# Designing a minibinder against a bacterial DUF2384 protein

The target was a bacterial DUF2384 domain-containing protein, and the sequence used may represent one domain of it. The site was a mostly helical surface near its N-terminus, mixing nonpolar and charged side chains.

Target sequence: MAPMSRIDLVKHGVPPEALGLLAADMGITREQLYVTLGVPRATMERKVRQHRRLNQDESERVVGVARLVGQVEQMVRDSGDPDGFDAARWTASWLQRSLPALGGARPGELMDTAEGREIVSGLVAQMQSGAYA

The starting binder had 85 residues: MLSREEKIEQARVILRELADQVDEEEGRELMEAFERAVDSGSGEAIEELQKKYDRIIDRHDFSEEFVALANMAFRVFLRFLRRGR

All structures and binding effects here are computed predictions, not measurements. Each mutant changed one binder residue and was compared with the working design, the best one up to that point.

## Helix 1 and the target's N-terminal loop

Between the starting design and its Q21N mutant, the predicted better binder was neither. Binder Gln21 had rested against target Ile7, whereas the shorter Asn touched target Met4. The salt bridge from binder Arg79 to target Asp86 also disappeared, with no evident net cost. Gln21 stayed.

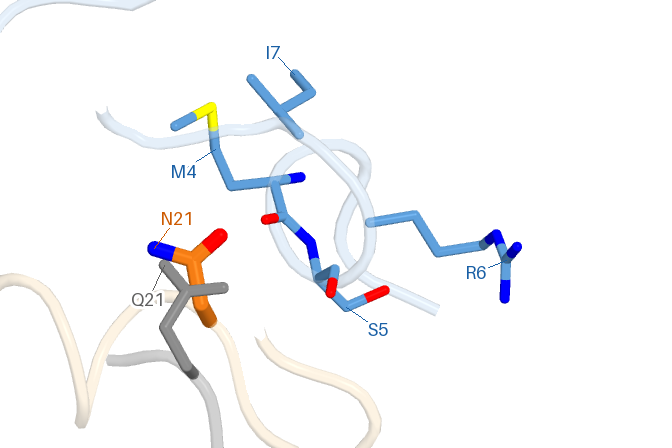
Q21N with target Met4, Ser5, Arg6 and Ile7; in the close-ups, the old side chain is gray, the new one orange and the target's residues blue. Dashes in these pictures mark polar contacts in a single prediction; only those that persist from model to model count as bonds in the text.

## Helix 4 and the target's acidic patch

In this binder, R79H sharply reduced predicted binding. Arg79, on helix 4, had formed salt bridges with target Asp25 and Asp86. His made no lasting contact, and binder Gln21 and Phe66 came away from target Ile7. Histidine is shorter and mostly uncharged at neutral pH, so it probably could neither reach nor complement the aspartates. Arg79 was retained.

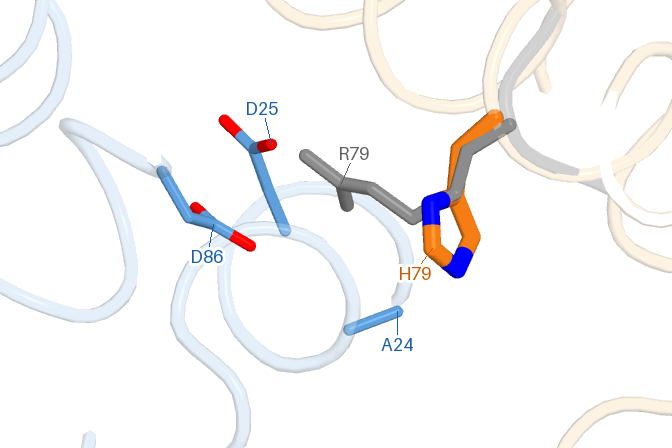
R79H with target Ala24, Asp25 and Asp86.

The model estimated that R75W diminished binding. Binder Arg75 had paired with target Asp25 and Glu73, while Trp lay against target Arg77 instead. Binder Arg79 switched from target Asp86 to Glu73, and binder Met72 traded target Asp25 for Ala66. These new contacts apparently could not replace a positive charge between acidic side chains, and the mutant was dropped.

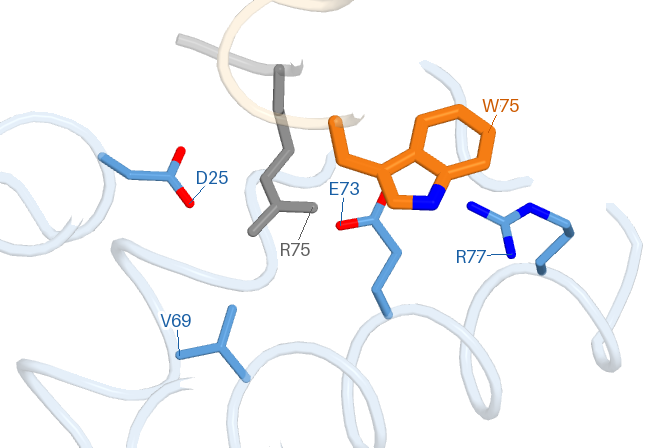
R75W with target Asp25, Val69, Glu73 and Arg77.

## The start and middle of helix 4

After E65I, the binder was expected to bind more loosely. Binder Glu65 had touched target Val10 and Val63. Ile kept both and added target Leu9, although binder Phe66 lost target Ile7. The extra nonpolar contact looked attractive, but removing an acid near target Arg67 may have cost more. Glu65 stayed.

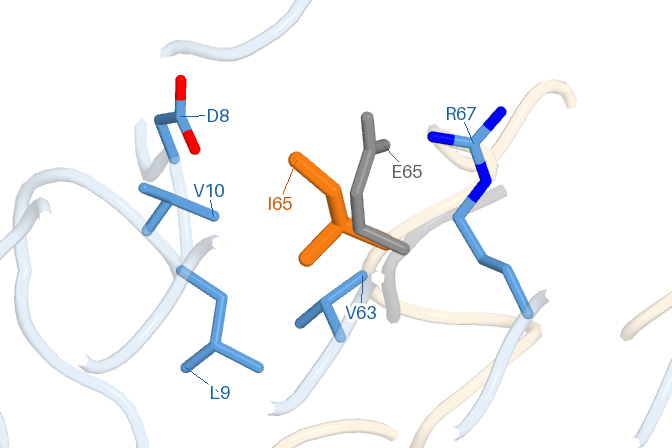
E65I with target Asp8, Leu9, Val10, Val63 and Arg67.

With E65L, predicted binding went down. Leu kept target Val63 and exchanged Val10 for Arg67, whose charge it could not complement. Binder Gln21 and Phe66 both lost target Ile7. Since differently shaped hydrophobic residues had now fared alike, the missing charge was a plausible common cause. This mutant was also set aside.

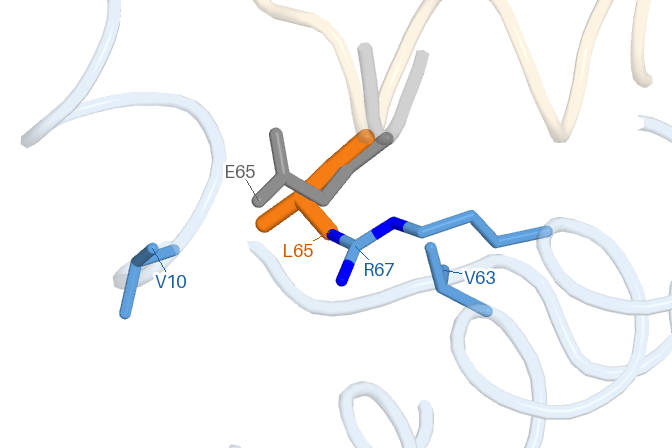
E65L with target Val10, Val63 and Arg67.

Relative to the working design, A68G lowered predicted affinity. Binder Ala68 had nestled against target Ala66 and Arg67, and Gly held on to neither. Binder Glu65 gained a salt bridge to target Arg67, but binder Val76 lost target Leu21. The methyl group probably mattered for fit, and glycine also tends to destabilize helices. Ala68 was kept.

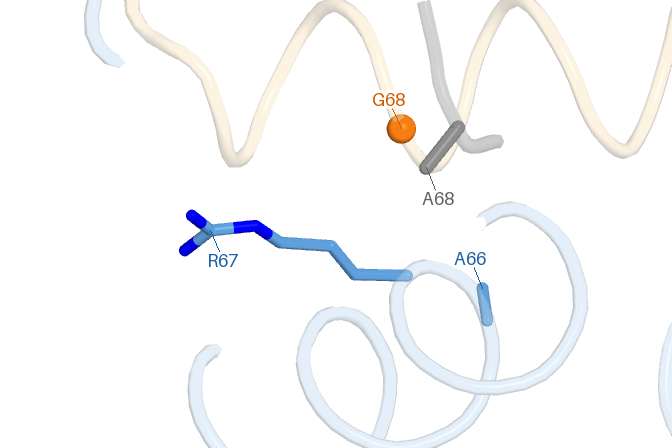
A68G with target Ala66 and Arg67.

Of the working design and its L69Y mutant, the better predicted binder was the mutant. Binder Leu69 had contacted target Leu9 and Val14, whereas Tyr reached Met4, Leu9, Pro15 and Ala18. The binder settled into a different position, with its Glu17 now touching target Pro3 and Met4 and hydrogen bonding to the Met4 backbone. Helix 1 gave up contacts with target Pro15, Glu17 and Ala18.

The larger ring probably covered this nonpolar patch more fully, though its effect could not be separated from the repositioning. L69Y became part of the working design.

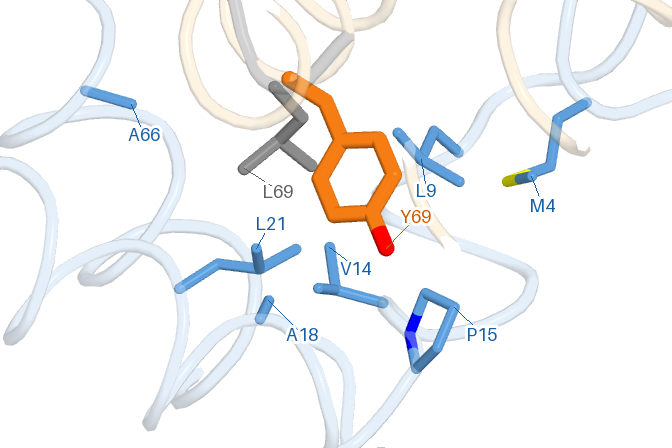
L69Y with target Met4, Leu9, Val14, Pro15, Ala18, Leu21 and Ala66.

## Helix 4 around target Asp25

V76A greatly reduced modelled binding. Binder Val76 had sat against target Leu21, Ala24 and Asp25, and Ala no longer reached Ala24. The binder moved, pulling its Leu2 off target Leu21 and its Glu17 away from target Pro3 and the Met4 backbone. Valine's branches seemed to help seat the whole binder, so Val76 stayed.

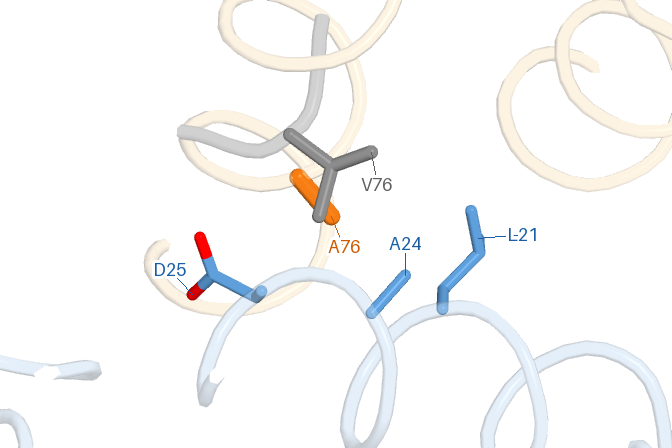
V76A with target Leu21, Ala24 and Asp25.

By the model's estimate, R79S severely diminished binding. In the working design, binder Arg79 bridged to target Asp25 and Asp86 and hydrogen bonded to the Asp25 backbone, despite lying near the like-charged target Arg89. Ser maintained none of this. Binder Glu17 also lost its packing with target Met4, and binder Ala68 left target Ala66. As with His, lost length and charge were the likely problem, and Ser was rejected.

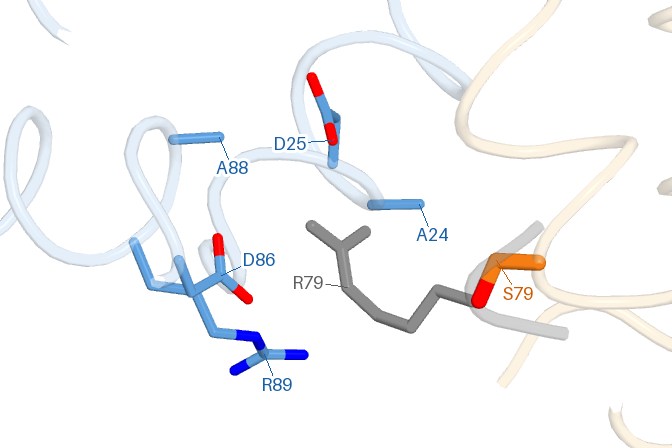
R79S with target Ala24, Asp25, Asp86, Ala88 and Arg89.

After R79K, the binder was predicted to bind tighter. Lys preserved the salt bridges to target Asp25 and Asp86 and the backbone hydrogen bond, and it remained near target Arg89. It lost arginine's close packing with Asp25, and a salt bridge from binder Glu65 to target Arg67 disappeared. Keeping a long cation could explain why Lys was tolerated, but the contacts did not explain its advantage. R79K was carried forward.

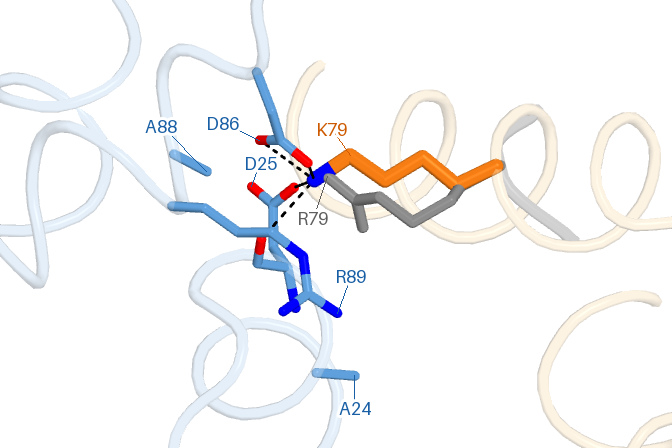
R79K with target Ala24, Asp25, Asp86, Ala88 and Arg89.

## Polar residues on helices 4 and 1

With E64F, computed binding fell steeply. Binder Glu64 had formed a salt bridge with target Arg67, while Phe lay across target Arg67, Gly70 and Gln71. Binder Glu65 took over the salt bridge, but the binder shifted and its Glu17 lost hydrogen bonds to target Met4 and Ser5. The bulky ring may have bought local contact at the expense of the fit elsewhere. Glu64 stayed.

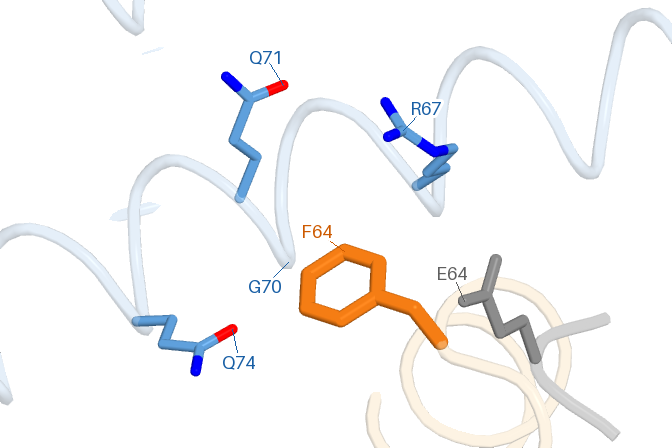
E64F with target Arg67, Gly70, Gln71 and Gln74.

Against the same working design, Q10D lowered predicted affinity by a wide margin. Binder Gln10 had leaned on target Glu17 and Leu21. Asp instead paired with target Arg53 in an altered binding position. Binder Tyr69 picked up target His12 and Val63, but binder Leu2 left target Gly20 and Leu21, and binder Glu17 lost its hydrogen bond to the target Met4 backbone. Repulsion from target Glu17 may have driven the move. Gln10 was kept.

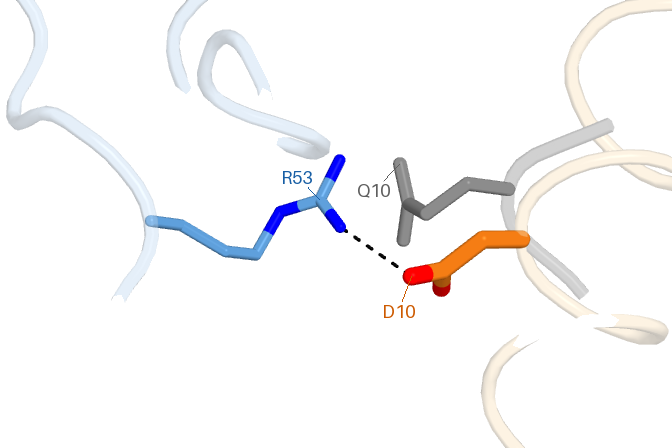
Q10D with target Arg53, the old binder overlaid on the new pose.

## Along the length of helix 4

Comparing the working design with R83M, the model favored neither. Binder position 83 had no persistent contact with the target as either Arg or Met, which fit its indifference to this swap. Arg83 remained.

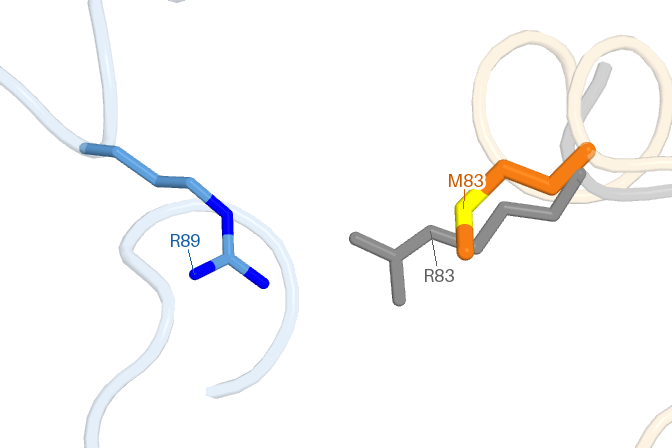
R83M with target Arg89.

R75V strongly reduced predicted binding. Binder Arg75 had lain against target Asp25 and formed salt bridges with it and Glu73. With Val, the model could not place the binder reliably, so no new contacts could be interpreted. Together with the Trp result, this suggested that the position needed its positive charge. Arg75 stayed.

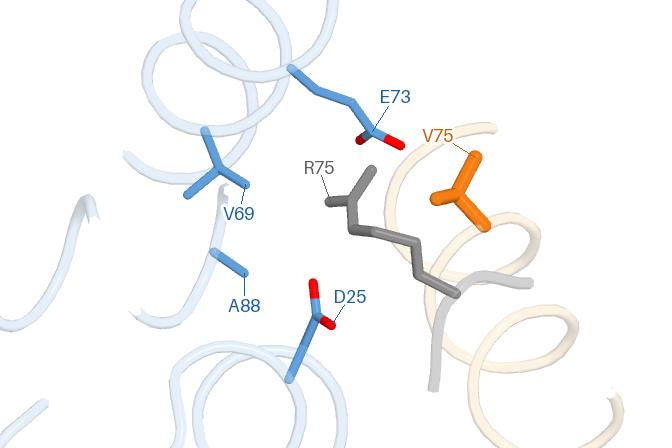
R75V with target Asp25, Val69, Glu73 and Ala88.

The model estimated that E65D boosted binding. Binder Glu65 had by then been touching only target Val63. Asp kept that contact and formed a salt bridge with target Arg67, although it sat near the like-charged target Asp8. Binder Glu64 also drew against target Arg67, while binder Glu17 lost its packing with target Ser5. The shorter acid may have presented its charge better, an option Ile and Leu lacked. E65D joined the working design.

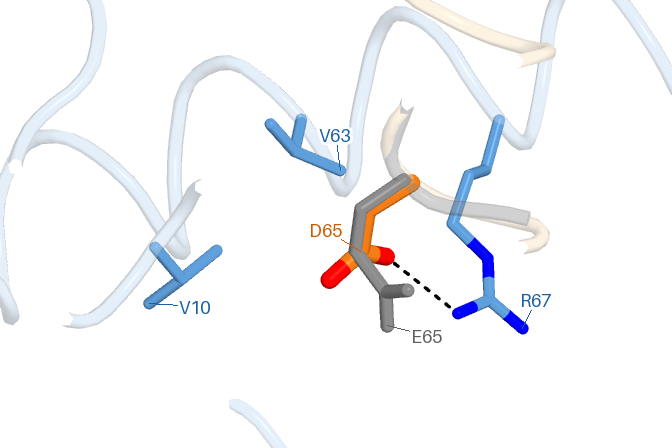
E65D with target Val10, Val63 and Arg67.

## Small side chains on helices 1 and 4

After A11S, the binder was expected to bind far more loosely. Neither Ala nor Ser at binder position 11 made a consistent target contact, so the interface did not explain the result. Serine may have disturbed helix 1 or the binder's internal packing. Ala11 was retained.

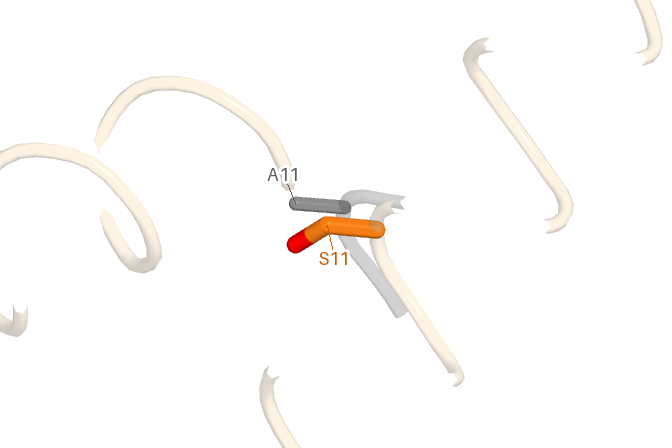
A11S, with no target residue close enough to be drawn.

When V76A was tried in the design now carrying Lys79 and Asp65, predicted binding dropped heavily. Ala again kept target Leu21 and Asp25 but lost Ala24. The binder was displaced, its Met72 gaining target Ala66 while its Glu17 lost target Pro3 and Met4. Seeing this in both backgrounds supported a role for valine's bulk in positioning the binder, and Val76 stayed.

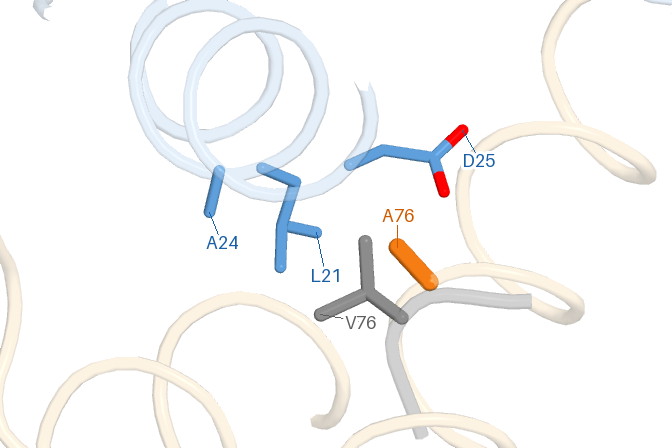
V76A with target Leu21, Ala24 and Asp25.

## What this target wants from a binder

The best design combined L69Y, R79K and E65D. It was predicted to bind far better than the start, with a confidently modelled interface.

Final sequence: MLSREEKIEQARVILRELADQVDEEEGRELMEAFERAVDSGSGEAIEELQKKYDRIIDRHDFSEDFVAYANMAFRVFLKFLRRGR

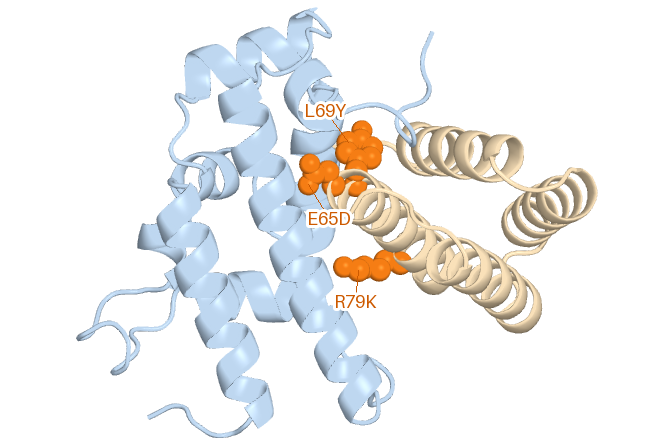
The final complex, with the target pale blue, the binder pale orange and side chains that differ from the start as orange spheres.

The predictions favored a nonpolar stripe along helix 4 with complementary charges at each end. In the middle, binder Tyr69 covered target Met4, Leu9, Val14, Pro15 and Ala18, while Ala68 and Val76 each needed to keep their bulk. Binder Met72 lay against target Ala18, Leu21 and Leu22, but was never varied.

At one end, the model preferred long cations: binder Arg75 for target Asp25 and Glu73, and Lys79 for Asp25 and Asp86. At the other, it preferred acids, with binder Glu64 and Asp65 facing target Arg67. On helix 1, neutral Gln10 and Ala11 were worth keeping. Binder Glu17's hydrogen bonds to the target's N-terminal loop were repeatedly lost in poorer mutants, though that residue was not tested directly.

The predictions argued against replacing those helix 4 charges with neutral side chains, even ones that added contacts, and against shrinking positions 68 or 76, putting Asp at 10 or putting Ser at 11. Binder positions 21 and 83 each tolerated the one substitution tried.